The target was a DNA-binding transcriptional regulator of the MarR family from Actinomycetes.

Target sequence: MPVDAGELYVVLRRVRPLHLLSARAVTAALAGEQVTMGVRALLEALLDTGPAPVPAIARTLSLPRQVIQRLVDQARGLGLVTTAPNPAHRRSPLVVLTDEGRAAFDRIHDAELRALGPIAAGLDPGDVAAAVRVLDALVTGIGRITADAPPVPIEEAP

Starting minibinder sequence: MTPTEKLEMLLEKIKKAKGKRRKEAYDQAMDVFIEIHINGEPPTKEQYKILDKISKVMEESKKE

Structure prediction before any mutation:
């Protein structure tokens, strides 16, 4: 029997509370670190892409370039990133993760994983795999709906 | 306060403040964009428009 839309919506209703709780947990985990949520997002993006110029990072994170530049300046001041020449675009230096930046992210991520450990211990791997498939289907399917529809203002209050 | 309302309030602070206080208000405005990202949403066109106004004030303040 296929899932009806109401059953699928039950999953959607959980997404925002989960995201907000997860963000709070990460913020709390950063309390003893010099790394902010924004800098963490920058480091994570660089681990995924490798060296990248500010405009590319801005596209990856869906943030204005000025915000990314501020995050880069903060991370550079902490020794977590550096810049290198960009032979393709002289005015857009590559932002490069330093060894210290990788170590800082690994430390933060290890703490996050330790916090998840007791939750993970109570879950079946098959259920986790199924949840991933459902969430991926939602991301893909909702993405198609929004690509085919006129833009909807996103100025609603949280 | 919505993110848009906060950005508008910070724009007014940036127009009135000078020196360190202006930079602090600017930094707070950039933090609002980070908050928007953490909440899982891209900035809206209106929020980018407010950012353009903030950028203009910051650029003009270099002539003070």

All structures and effects were computed, with each outcome drawn from a comparison of predicted interfaces rather than from measurement.

## Mutant 1: D31W and H37I

When D31W and H37I were introduced into the starting design, predicted binding declined sharply. In binder helix 2, Asp31 had formed a salt bridge with target Arg70, while His37 had touched target Leu61 and Leu63 and hydrogen-bonded to the Leu61 backbone. The mutant could not be placed reliably, and neither substitution could be blamed alone.

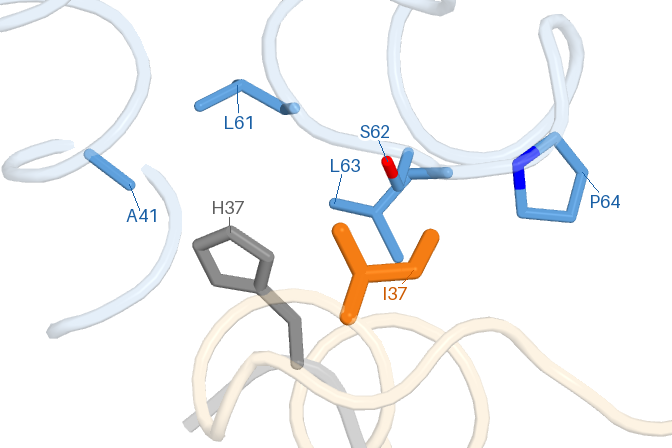
H37I overlaid on the earlier pose near target Ala41 and Leu61 to Pro64, with the old side chain gray, the new one orange and target residues blue. Dashes in these pictures mark polar contacts in a single prediction; the text goes by what most predictions agree on, which may be fewer bonds.

## Mutant 2: P42S

For P42S, binding was expected to rise. Pro42, in the binder loop between helices 2 and 3, had no stable target contact, and serine only grazed target Ser62, so contacts explained little. This mutant became the current lead.

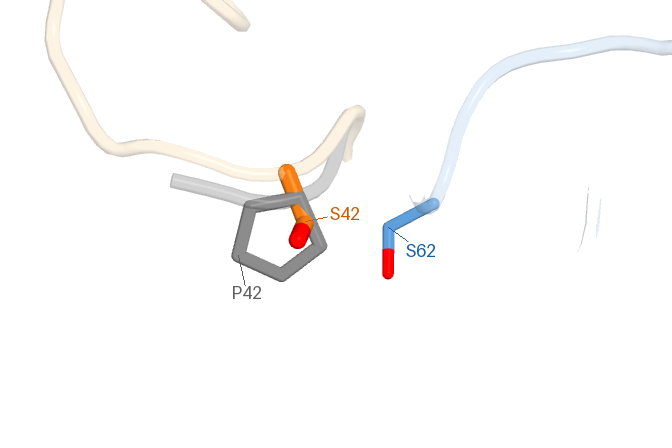
P42S beside target Ser62.

## Mutant 3: M30V and S55F

Predicted affinity for the mutant with M30V and S55F went down steeply. Binder Met30 in helix 2 had rested against target Gln66, Val67 and Arg70, and binder Ser55 in helix 3 had hydrogen-bonded to that glutamine. No reliable binding position emerged. Valine's shorter reach or the missing hydroxyl could have contributed.

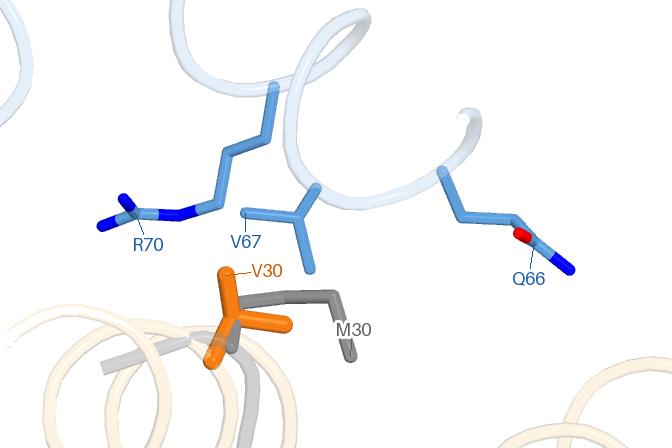
M30V with target Gln66, Val67 and Arg70.

## Mutant 4: D27Y

With D27Y in the current lead, modelled binding declined. Asp27 in binder helix 2 had formed a salt bridge with target Arg70, whereas tyrosine simply lay against it. A bulky ring may have suited this position less well than a small polar group.

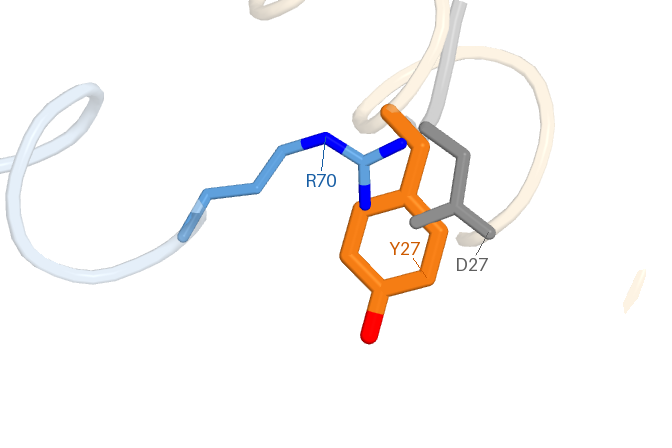
D27Y beside target Arg70.

## Mutant 5: D52R

For D52R, binding was expected to fall. Asp52 in binder helix 3 had no lasting contact, and arginine only brushed target Glu155. The binder shifted, separating its Phe33 from target Pro64 and its Leu51 from target Gln66, which probably outweighed any new charge attraction.

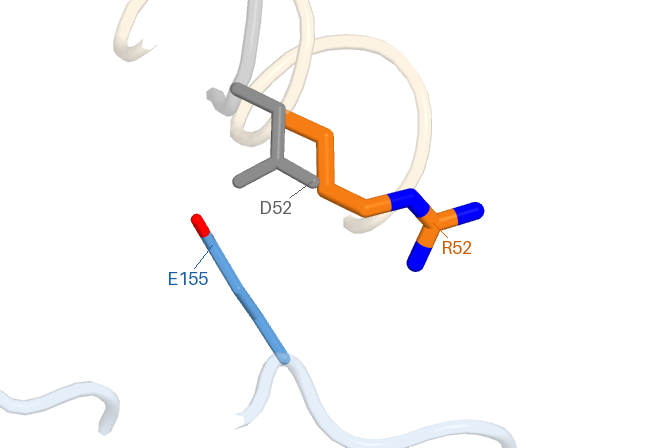
D52R beside target Glu155.

## Mutant 6: I38N

Predicted affinity for the I38N mutant went down substantially. Near the end of binder helix 2, asparagine preserved isoleucine's contact with target Met37, but a backbone hydrogen bond to target His19 disappeared. These contacts did not clearly account for so large a drop.

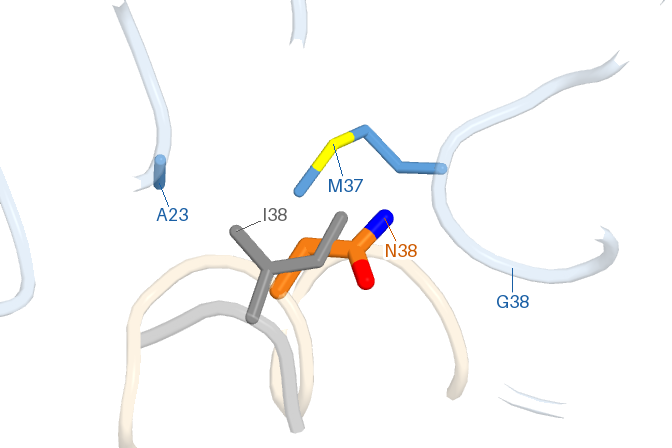
I38N with target Ala23, Met37 and Gly38.

## Mutant 7: L51V

When L51V was introduced into the current lead, predicted binding declined sharply. Leu51 in binder helix 3 had leaned on target Pro64 and Gln66, and the mutant had no dependable placement. Valine is shorter and less favorable in helices, and either property may have mattered.

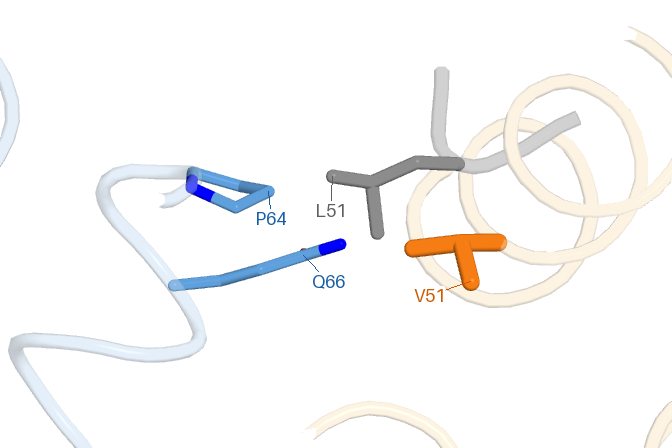
L51V with target Pro64 and Gln66.

## Mutant 8: P43F

For P43F, binding was expected to rise. Pro43 in the binder loop had only skimmed target Ser62 and Pro64, whereas phenylalanine settled against target Leu63 and Pro64, probably covering this nonpolar patch better.

Binder Asp31 gained a hydrogen bond to target Gln74, and binder Ile34 reached target Arg70, although binder Phe33 left target Pro64 and binder His37 left target Leu61. The current lead now carried P42S and P43F.

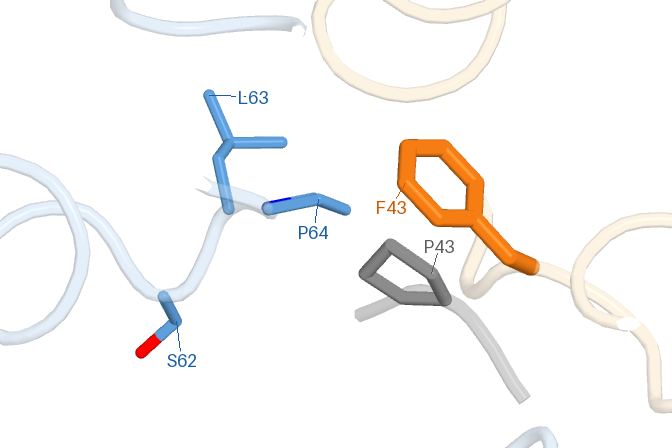
P43F with target Ser62, Leu63 and Pro64.

## Mutant 9: S42P

Predicted affinity for the S42P reversion stayed about the same. Neither residue held a steady target contact from this loop position, so serine's earlier advantage apparently mattered little once the binder had Phe43. The current lead kept Ser42.

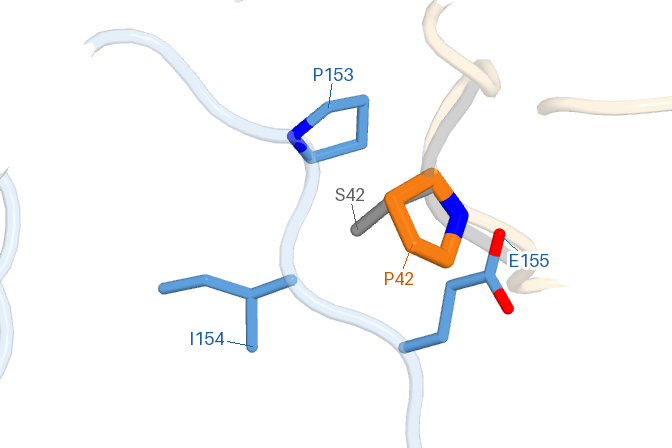
S42P with target Pro153, Ile154 and Glu155.

## Mutant 10: M30Y

With M30Y in the current lead, modelled binding declined steeply. Binder Met30 had fitted against target Gln66, Val67 and Arg70, and the mutant could not be positioned with confidence. A rigid ring may have followed this helical surface less readily than flexible methionine.

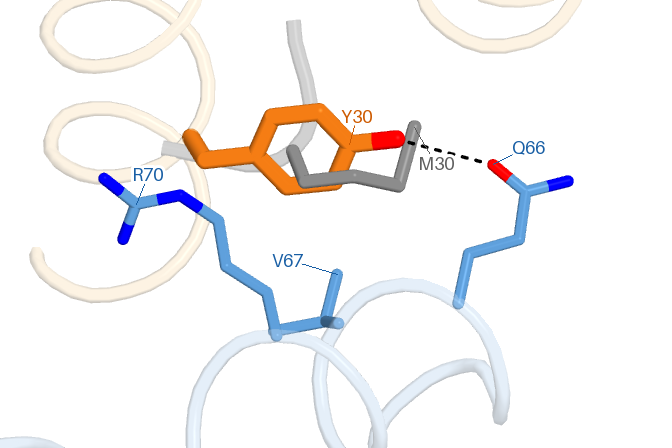
M30Y with target Gln66, Val67 and Arg70.

## Mutant 11: I38T

For I38T, binding was expected to hold. Threonine kept the contact with target Met37 but lost the backbone hydrogen bond to target His19, suggesting that this bond alone did not explain the I38N result. Threonine's branched shape and methyl group may have mimicked isoleucine adequately. The current lead was unchanged.

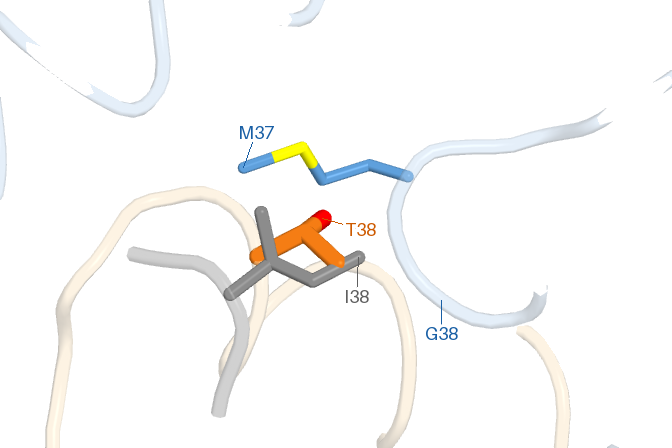
I38T with target Met37 and Gly38.

## Mutant 12: D31N and E41D

Predicted affinity for the mutant with D31N and E41D went down sharply. Binder Asn31 hydrogen-bonded to target Arg70 and Gln74 but lacked aspartate's salt bridge. In the binder loop, Asp41 formed a salt bridge with target Arg16, which Glu41 had scarcely reached. The new charge pair may not have compensated for the old, although the substitutions were not tested separately.

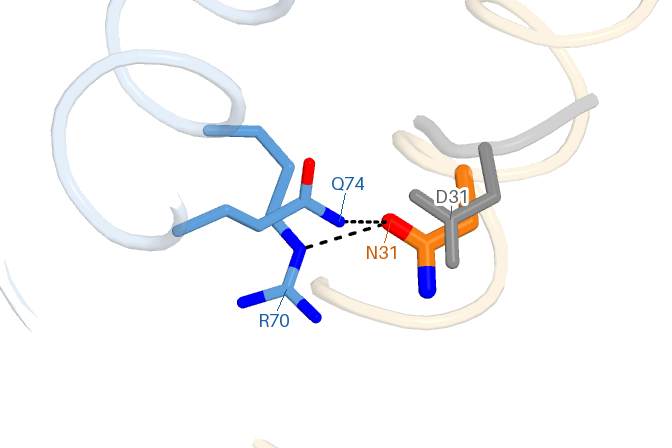
D31N with target Arg70 and Gln74.

## Mutant 13: M30F and N39W

When M30F and N39W entered the current lead, predicted binding declined greatly. Binder Met30 had contacted target Gln66, Val67 and Arg70, while Asn39, ending binder helix 2, had grazed target Arg16, His19 and Leu20. No trustworthy complex emerged. The result agreed with a poor fit for rings at position 30, but tryptophan could also have contributed.

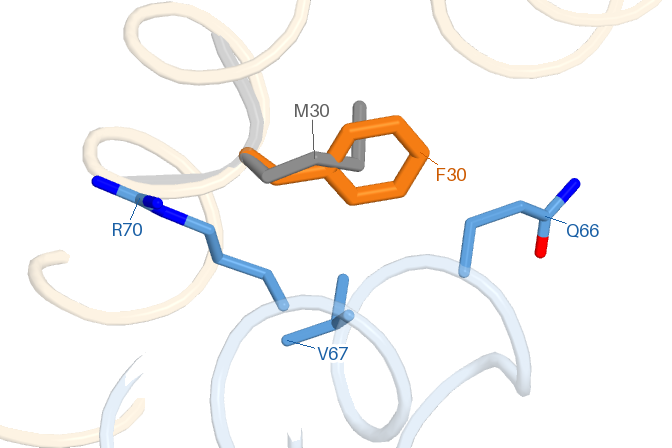
M30F overlaid on the earlier pose with target Gln66, Val67 and Arg70.

## Mutant 14: I34V and Y48E

For I34V with Y48E, binding was expected to fall steeply. Ile34 in binder helix 2 had nestled against target Val67, Arg70 and Leu71, whereas valine met target Gly38 instead. In binder helix 3, Glu48 lost tyrosine's faint contact with target Pro64.

Binder His37 gained contacts with target Ser62 and the Leu61 backbone, while binder Asp31 lost its bond to target Gln74. Poorer nonpolar packing was a plausible cause, but neither substitution was isolated.

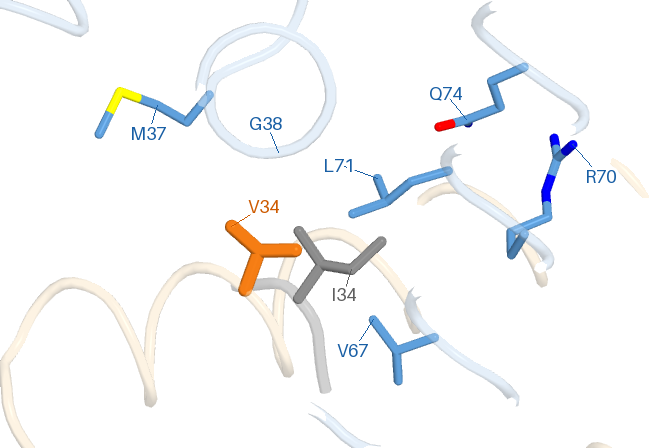
I34V with target Met37, Gly38, Val67, Arg70, Leu71 and Gln74.

## Mutant 15: L51V

Predicted affinity for L51V, now alongside P43F, went down sharply. Valine still touched target Pro64 and Gln66, but binder Met30, Asp31 and Ile34 lost contacts with target Gln66, Gln74 and Arg70, respectively. New contacts from binder His37, Tyr48 and Asp52 did not compensate. The shorter side chain may have altered how helix 2 was seated.

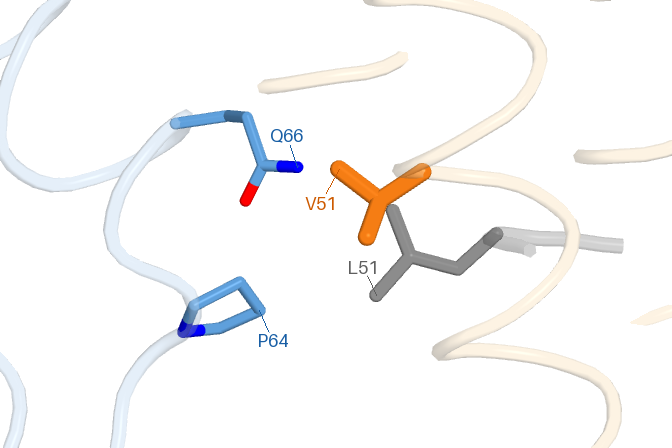
L51V with target Pro64 and Gln66.

## Mutant 16: H37Y and I38N

When H37Y and I38N were introduced into the current lead, predicted binding improved. Binder His37 had touched only target Leu63, whereas tyrosine also reached target Met37, Gly38 and Ala41. Binder Asn38 stayed against target Met37 and exchanged the bond to target His19 for one to the target Gly38 backbone.

The binder shifted, and its Phe43 replaced its Met30 and Ile34 against target Val67. Because I38N alone had been harmful in an earlier design, its effect probably depended on its neighbors and the pose. Both substitutions were carried forward.

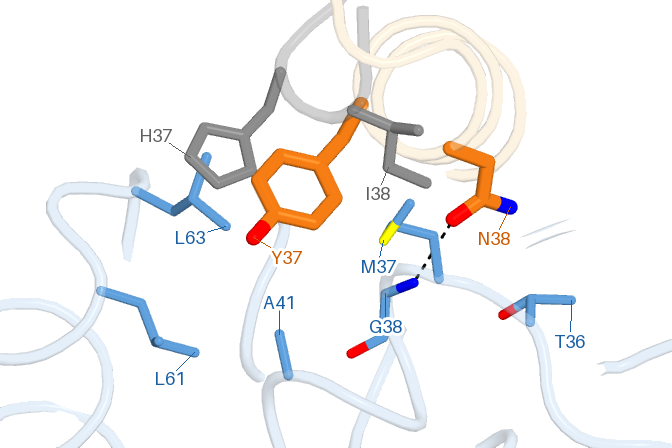
H37Y and I38N with target Thr36, Met37, Gly38, Ala41, Leu61 and Leu63.

## Mutant 17: Y37W

For Y37W, binding was expected to fall. Tryptophan retained tyrosine's contacts with target Gly38, Ala41 and Leu63 but lost target Met37. The larger ring system apparently matched this surface less well.

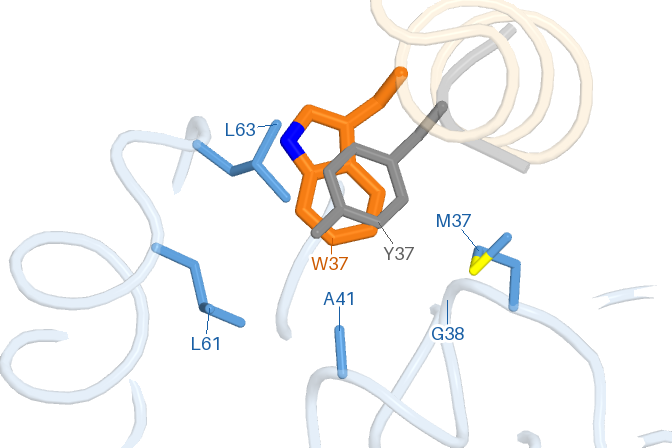
Y37W with target Met37, Gly38, Ala41, Leu61 and Leu63.

## Mutant 18: M30Y

Predicted affinity for M30Y, made in the updated current lead, went down. Tyrosine touched target Gln66 and Arg70 just as methionine had, so the contacts did not explain the loss. The penalty was milder than before, but again consistent with a preference for flexibility.

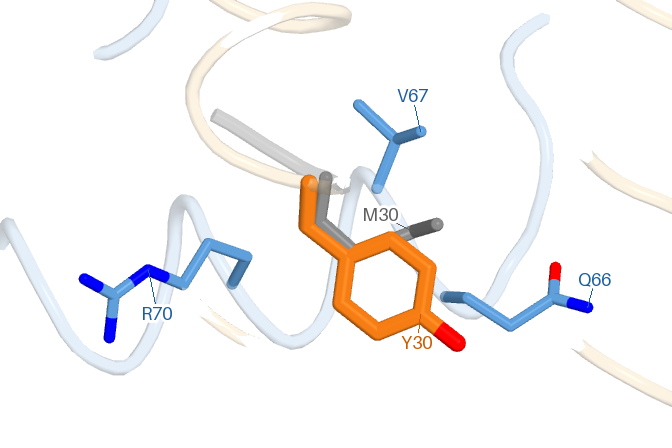
M30Y with target Gln66, Val67 and Arg70.

## Mutant 19: D27N

With D27N in the current lead, modelled binding held steady. Asparagine remained against target Arg70 without aspartate's salt bridge. Together with D27Y, this suggested that size mattered more than charge here. The current lead kept Asp27.

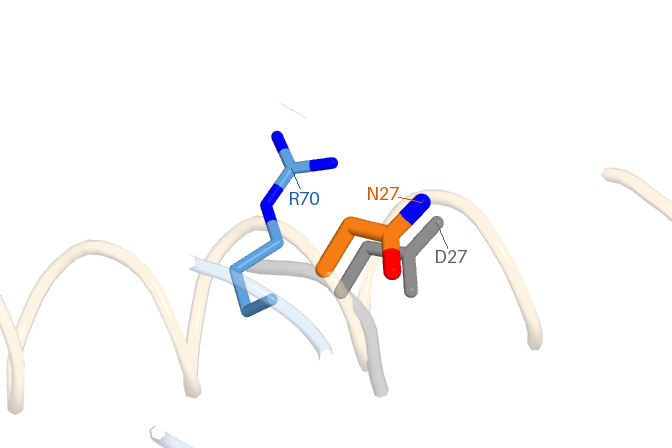
D27N beside target Arg70.

## Final design and target preferences

The best design carried P42S, P43F, H37Y and I38N. It was predicted to bind far better than the starting design, with a confidently modelled interface.

Final sequence: MTPTEKLEMLLEKIKKAKGKRRKEAYDQAMDVFIEIYNNGESFTKEQYKILDKISKVMEESKKE

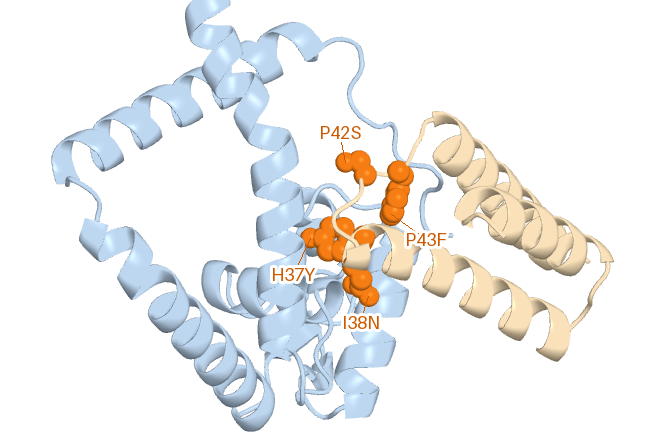
The final complex, with the target pale blue, the binder pale orange and side chains that differ from the start as orange spheres.

The predictions favored a binder that covered the target's nonpolar surface around Met37, Leu63, Pro64, Val67 and Leu71. In the binder, this meant phenylalanine at loop position 43, tyrosine at 37 paired with a hydrogen-bonding asparagine at 38, flexible methionine at 30 and leucine at 51, supported by Phe33, Ile34 and Tyr48. Polar contacts completed the interface: binder Asp31 engaged target Arg70 and Gln74, and binder Ser55 engaged target Gln66, although both positions were varied only in double mutants. Binder position 27 accepted a small polar residue with or without charge.

The predictions disfavored tyrosine at binder positions 27 and 30, tryptophan at 37, valine at 51, arginine at 52, and asparagine at 38 in a design lacking Tyr37 and Phe43. Added bulk was favored where it reached more of the target's nonpolar surface, and disfavored beside target Arg70.